Scientist: The target is a phosphoglycerate mutase family protein from Veillonellaceae, possibly just one domain of it. Target sequence: MKTIWFVRHGESVADRGEATENPQFIFLSSAGITQAGTFAERFPWQPELILTSPYLPAEQTALKMIARFPEAATGIWECVREFVCLSPGRFVSTTSAERQPALAAYWQREDPDFVDGPGAESYRQLAARTEHMWELLSRRRERHILIFSHSRFISNVLLQYYHPGLAAETYMRLFPREKVIPPCTVQEVQVFQ
The binder we start from, a 63-residue minibinder: LSPGKSPLGVMMYVIDKEVDKLTPEEAWKIAAERLKKFGPSQKFLDKAEELFKELFEEAKAAR
Every structure here, and every verdict on binding, is computed: each rests on how a modelled interface scores, not on a measurement.

Scientist: The first mutant is G9H/L51S. In the template, G9 on helix 1 only grazes the target's E59, while L51 on helix 3 packs against the target's F27 and Q60. Would G9H/L51S strengthen how the binder grips the target?

Colleague: No, the prediction is a weaker grip, so the template stays as it is. H9 now packs on the target's I76, but S51 merely brushes F27. Serine is small and polar, so it probably covers the aromatic F27 less well than leucine. The two edits come together, so neither can be blamed alone.

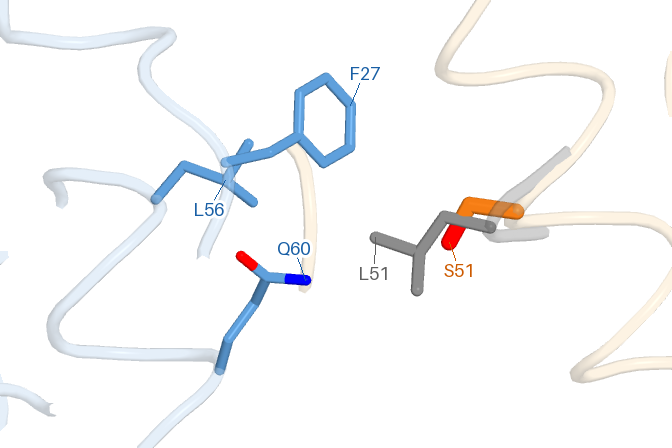
Close-up of L51S, with the old side chain in gray, the new one in orange and the target's F27, L56 and Q60 in blue. Throughout, dashed lines are the polar contacts of just the one model drawn; only those that persist from model to model count as bonds in the text.

Scientist: Next is S41K/A48Y/L51G. S41, in the loop before helix 3, grazes the target's E21. A48 on helix 3 grazes F27, and L51 packs on F27 and Q60. Is this a worse binder after the three edits than the template is?

Colleague: Yes, it is predicted to bind far worse, and the template is kept. The model settles on no dependable placement for this mutant, so there are no new contacts to read. Glycine at 51 has no side chain to offer F27, which may contribute, but the edits can't be separated.

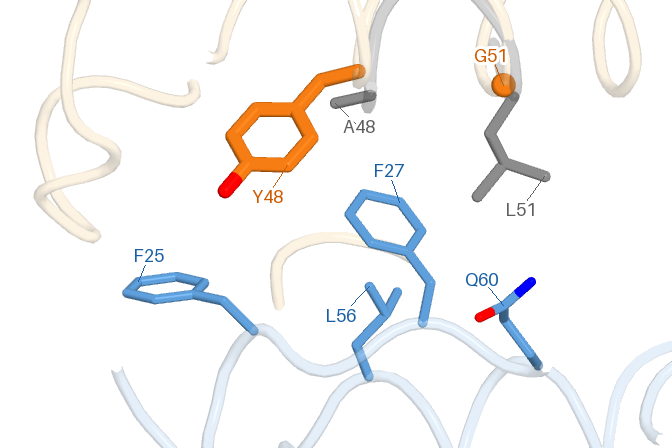
Close-up of A48Y and L51G, with the mutant laid onto the earlier design's pose, near the target's F25, F27, L56 and Q60.

Scientist: True or false: L1P/L8S/F44L strengthens binding to the target. L1, near the start of the chain, grazes the target's G75. L8 on helix 1 packs on E59, Q60 and L63, and F44 on helix 3 packs on F25 and F27.

Colleague: False; the predicted binding gets much weaker, and the template doesn't change. Again the modelled pose is too uncertain to give contacts. L8S swaps a greasy side chain for a small polar one beside the target's L63, a plausible part of the loss, though three edits share it.

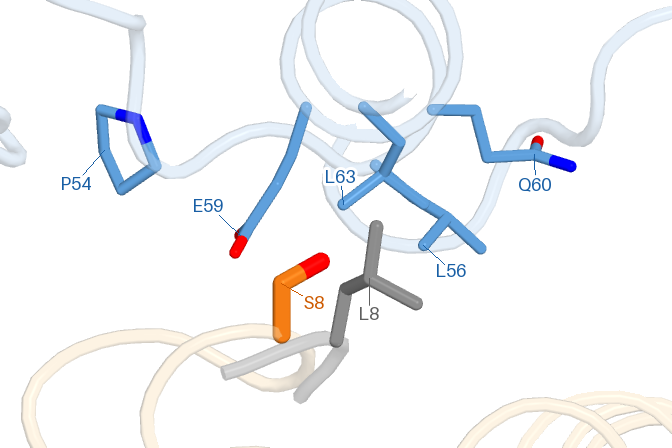
Close-up of L8S, with the target's P54, L56, E59, Q60 and L63.

Scientist: Now F44E by itself. F44 packs on the target's F25 and F27. Predict the direction in which F44E shifts affinity for the target.

Colleague: Upward; affinity is expected to rise, and F44E joins the template. The side chain of E44 hydrogen-bonds to the backbone of the target's N22 and still packs on F25. It also sits near E21, a like charge that should count against it. The likely gain is the polar bond to N22. Elsewhere, the binder's P40 now packs on F25, while K5 loses its packing on I76 and L8 its packing on Q60.

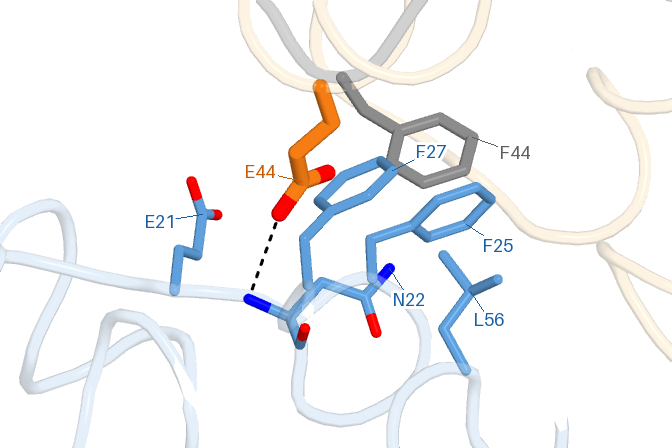
Close-up of F44E, with the target's E21, N22, F25, F27 and L56.

Scientist: S2H comes next. S2 lies in the loop ahead of helix 1 and only grazes the target's G75 and I76. Would S2H strengthen how the binder grips the target?

Colleague: No, predicted binding stays roughly where it was, and S2 is kept. H2 still just grazes I76, though K5 nearby packs on I76 again. A residue that scarcely meets the target probably has little to change.

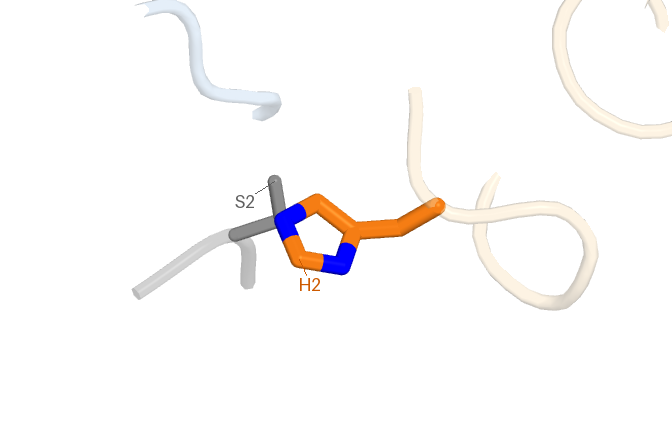
Close-up of S2H, with the old binder laid onto the new pose and no target residue near enough to be drawn.

Scientist: The next mutant is L8Y/P40Q/S41I. In the current template L8 packs on the target's L56, E59 and L63, P40 in the loop before helix 3 packs on F25, and S41 grazes E21. Is it a worse binder with these edits than the template?

Colleague: Yes, far worse by prediction, so none of the three is kept. The model finds no pose it can trust, and the new contacts stay unknown. Tyrosine is bulkier than leucine and carries a polar hydroxyl, which may suit the spot by L56 and L63 poorly. P40Q and S41I could matter just as much.

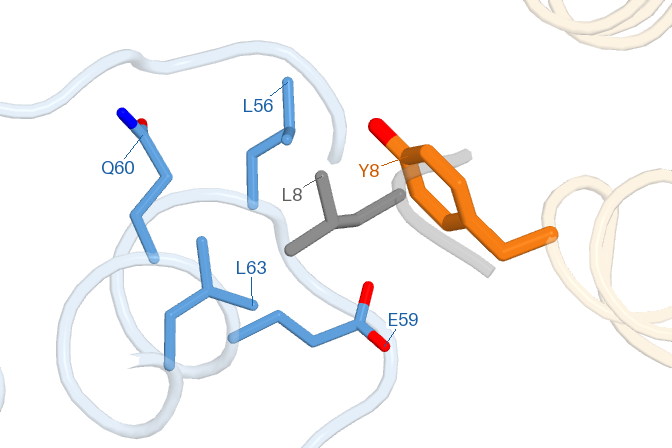
Close-up of L8Y, with the mutant laid onto the earlier design's pose, near the target's L56, E59, Q60 and L63.

Scientist: True or false: S6G/G9H strengthens binding to the target. S6, in the loop leading into helix 1, packs on the target's P54 and hydrogen-bonds to E59. G9 only grazes E59.

Colleague: True, binding is predicted to improve, and both edits enter the template. G6 now merely brushes Q24, P54, E59 and I76. H9 packs on I76, and its backbone hydrogen-bonds to E59. L8 regains Q60 but gives up L56. The histidine's added surface against I76 probably helps, though G9H also appears in the weaker G9H/L51S mutant, so its own share is unproven.

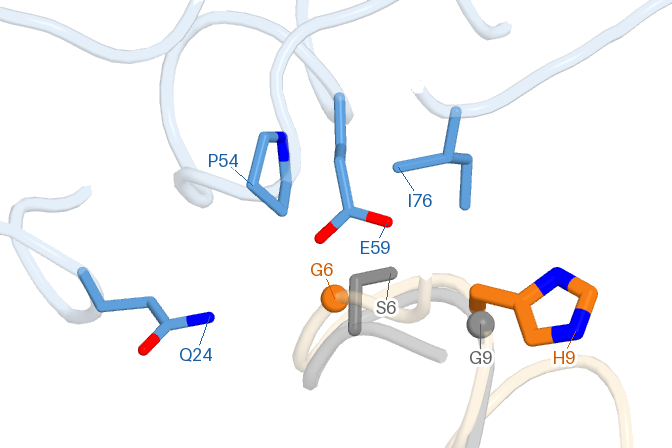
Close-up of S6G and G9H, with the target's Q24, P54, E59 and I76.

Scientist: Then P3K/K5E/T23S. P3, in the first loop, has no steady contact with the target. K5 grazes Q24, P54, I76 and E78, and T23, in a loop further along, touches nothing steadily. Predict the direction in which the three edits shift affinity.

Colleague: Upward; affinity likely rises, and all three are carried forward. Yet K3 just grazes I76, E5 grazes the same four residues as K5 did, and S23 still has no steady contact. The one clear gain is a hydrogen bond from the backbone of the binder's G39 to the target's N22. The contacts at the edited positions don't explain the improvement.

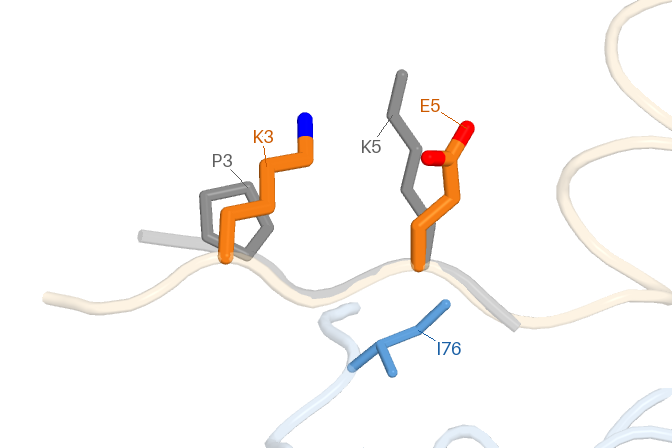
Close-up of P3K and K5E, with the target's I76.

Scientist: A48F is next, a single edit on helix 3. A48 grazes the target's F25 and F27. Would A48F strengthen how the binder grips the target?

Colleague: No, it is predicted to weaken the grip, and A48 stays. F48 does pack on F25, F27 and L56. But P7 and F38 of the binder both lose their packing on Q24, and F38's backbone loses its hydrogen bond to N22. The large ring probably costs its neighbours more than it adds.

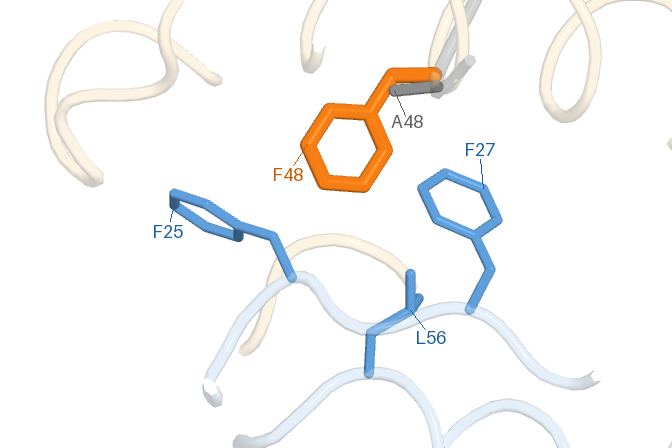
Close-up of A48F, with the target's F25, F27 and L56.

Scientist: Consider L1M/P7L. L1 has no steady contact with the target, and P7, at the start of helix 1, packs on Q24 and F25. Is the binder worse after these edits than the template?

Colleague: Yes, it is predicted to bind far worse, and the template stands. M1 grazes H132. L7 still packs on Q24 and F25, and its backbone even gains a hydrogen bond to E59. G39's bond to N22 disappears, but that alone hardly accounts for so large a drop.

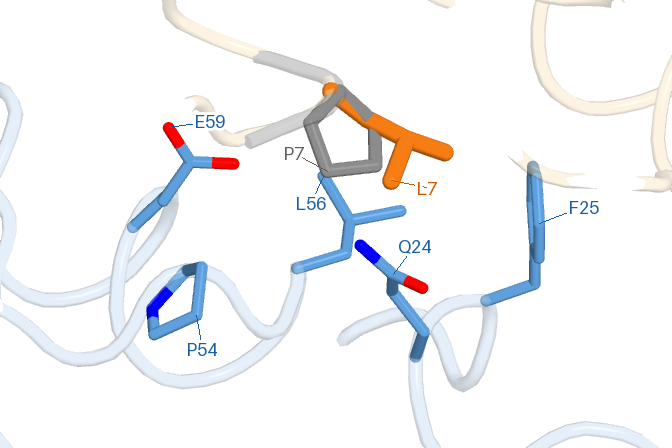
Close-up of P7L, with the target's Q24, F25, P54, L56 and E59.

Scientist: True or false: S41Y strengthens binding to the target. S41 only grazes the target's E21.

Colleague: False; binding is predicted to be essentially unchanged, so S41 stays. Y41 packs on E21 and V92, and the binder's K43 now packs on E21 and forms a salt bridge with it. These extra contacts bring no predicted gain, and the model doesn't show why.

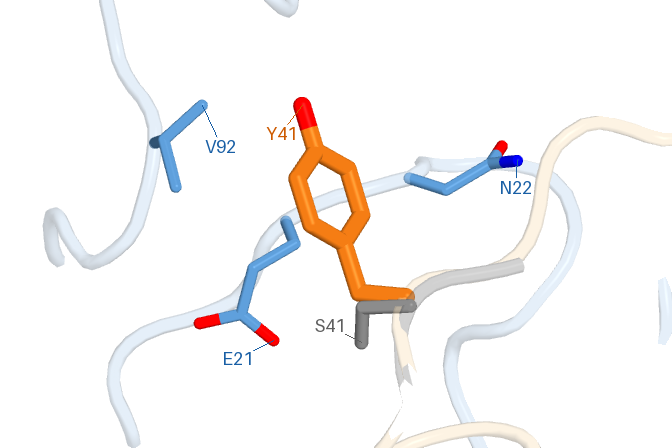
Close-up of S41Y, with the target's E21, N22 and V92.

Scientist: Now G4V/L35Y. G4, in the first loop, shares a backbone-to-backbone hydrogen bond with the target's I76. L35 on helix 2 grazes F25. Predict the direction in which these edits shift affinity.

Colleague: Downward; affinity likely drops a great deal, and neither edit is kept. V4 packs on I76 and E78, but the backbone bond to I76 is gone. Y35 packs on F25 and E44 packs on E21, while F38 and G39 both lose their backbone bonds to N22, and F38 its packing on Q24. The added bulk probably disturbs those polar contacts, though which edit does so is unclear.

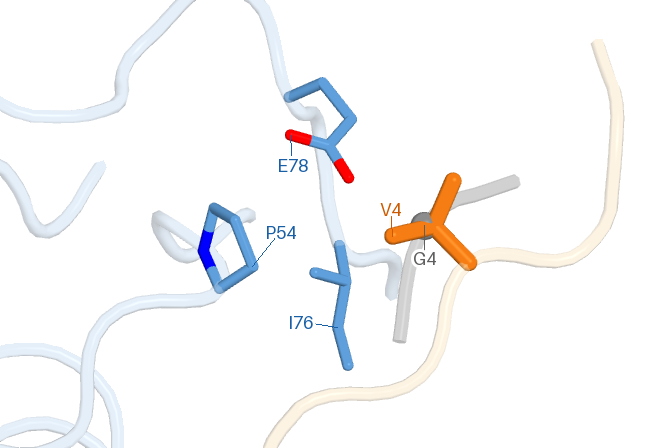
Close-up of G4V, with the target's P54, I76 and E78.

Scientist: L51V, alone this time. L51 packs on the target's F27 and Q60. Would L51V strengthen how the binder grips the target?

Colleague: No, binding is predicted to stay about where it was, and L51 is retained. V51 still packs on F27 but no longer on Q60. P7 gains packing on L56, and K47 on helix 3 loses its salt bridge with E18. Valine is also nonpolar, which probably suffices beside F27.

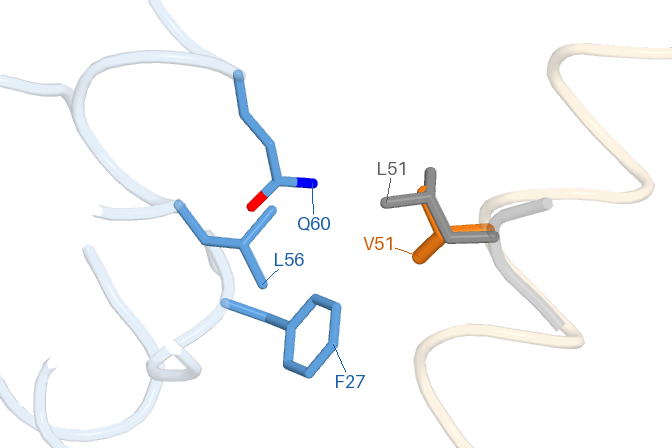
Close-up of L51V, with the target's F27, L56 and Q60.

Scientist: And P40L? P40 packs on the target's F25. Is the binder worse after P40L than the template is?

Colleague: Yes, it is predicted to bind worse, so P40 remains. L40 keeps the packing on F25, but G39's backbone bond to N22 is lost, as is E44's packing on N22. Leucine is more flexible than proline, which may loosen this loop.

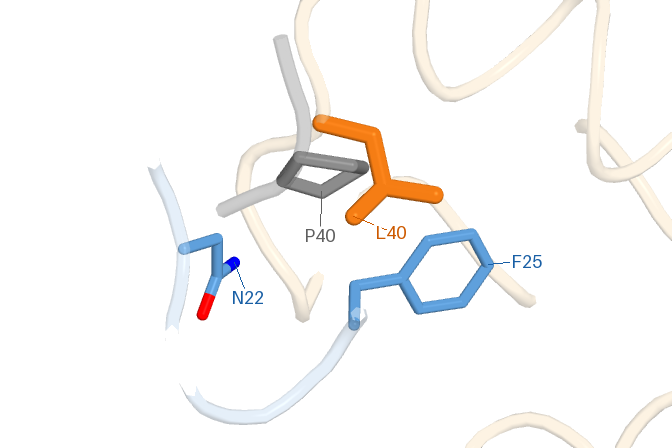
Close-up of P40L, with the target's N22 and F25.

Scientist: True or false: P40V/E44R strengthens binding to the target. P40 packs on F25. E44's side chain hydrogen-bonds to the backbone of N22 and packs on N22 and F25, with the like charge of E21 close by.

Colleague: False; binding is predicted to get weaker, and the template is unchanged. V40 still packs on F25. R44 packs on E21 and F25, and its side chain hydrogen-bonds to the backbone of A19 instead of N22. P7 gains L56, and A48 packs on F25 and F27, but G39 loses its bond to N22. Placing a positive charge near E21 evidently doesn't make up for the rest, in the model at least.

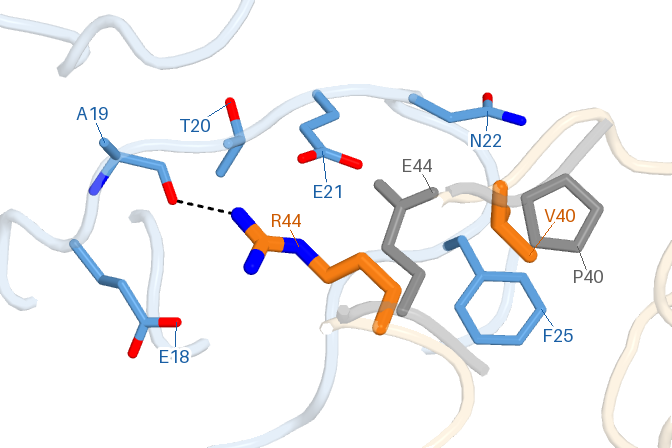
Close-up of P40V and E44R, with the target's E18, A19, T20, E21, N22 and F25.

Scientist: K3R is a like-for-like charge swap. K3 only grazes the target's I76. Predict the direction in which K3R shifts affinity.

Colleague: Neither direction; affinity is likely unchanged, and K3 stays. R3 grazes I76 and E78, and K47's salt bridge with E18 is lost. The charge is the same and the contact is still slight, so little change is unsurprising.

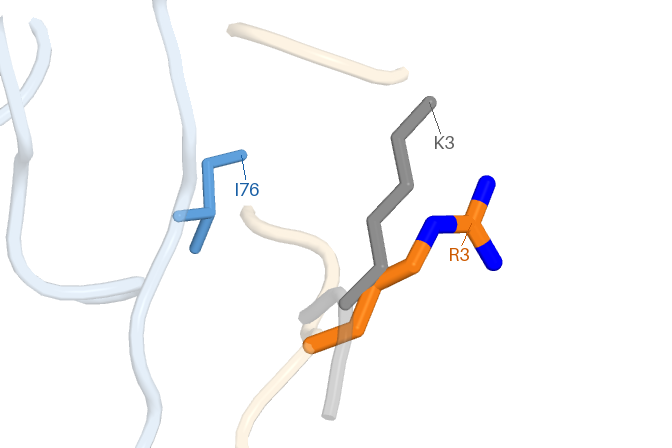
Close-up of K3R, with the target's I76.

Scientist: Which design is the overall best, then?

Colleague: The template as it now stands, carrying P3K, K5E, S6G, G9H, T23S and F44E. It is predicted to bind far better than the starting binder, with a confident modelled interface. Its sequence: LSKGEGPLHVMMYVIDKEVDKLSPEEAWKIAAERLKKFGPSQKELDKAEELFKELFEEAKAAR

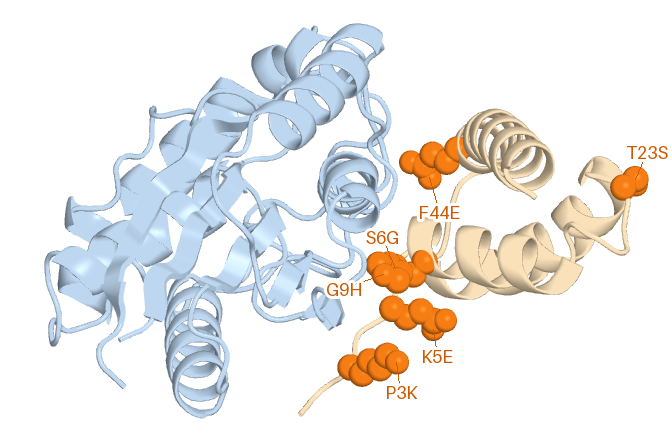
The whole final complex, with the target in pale blue, the binder in pale orange and the side chains that differ from the start as orange spheres.

Scientist: What does this target want from a binder?

Colleague: The predictions favor a greasy core with polar contacts at its edge. Keep leucine at 8, against E59, Q60 and L63; both replacements sit in mutants that fare far worse, though always with other edits. At 51, facing F27, leucine or valine serves, while serine and glycine appear only in weaker combinations.

Scientist: And around N22 and F25?

Colleague: Glutamate at 44 is the best-supported edit, since it is predicted to help by itself. Keep proline at 40, because leucine alone weakens the prediction, and keep 48 small, because phenylalanine alone does too. Protect the backbone bonds from F38 and G39 to N22, which are often missing in the weaker mutants.

Scientist: What about the first loop and helix 1?

Colleague: Glycine at 4 and proline at 7 look worth keeping, and histidine at 9 looks useful against I76, but all three were tested only alongside other edits. Positions 2, 3 and 41 tolerate the single swaps tried. Above all, avoid judging an edit by its own new contacts: A48F gains packing and is still predicted to bind worse.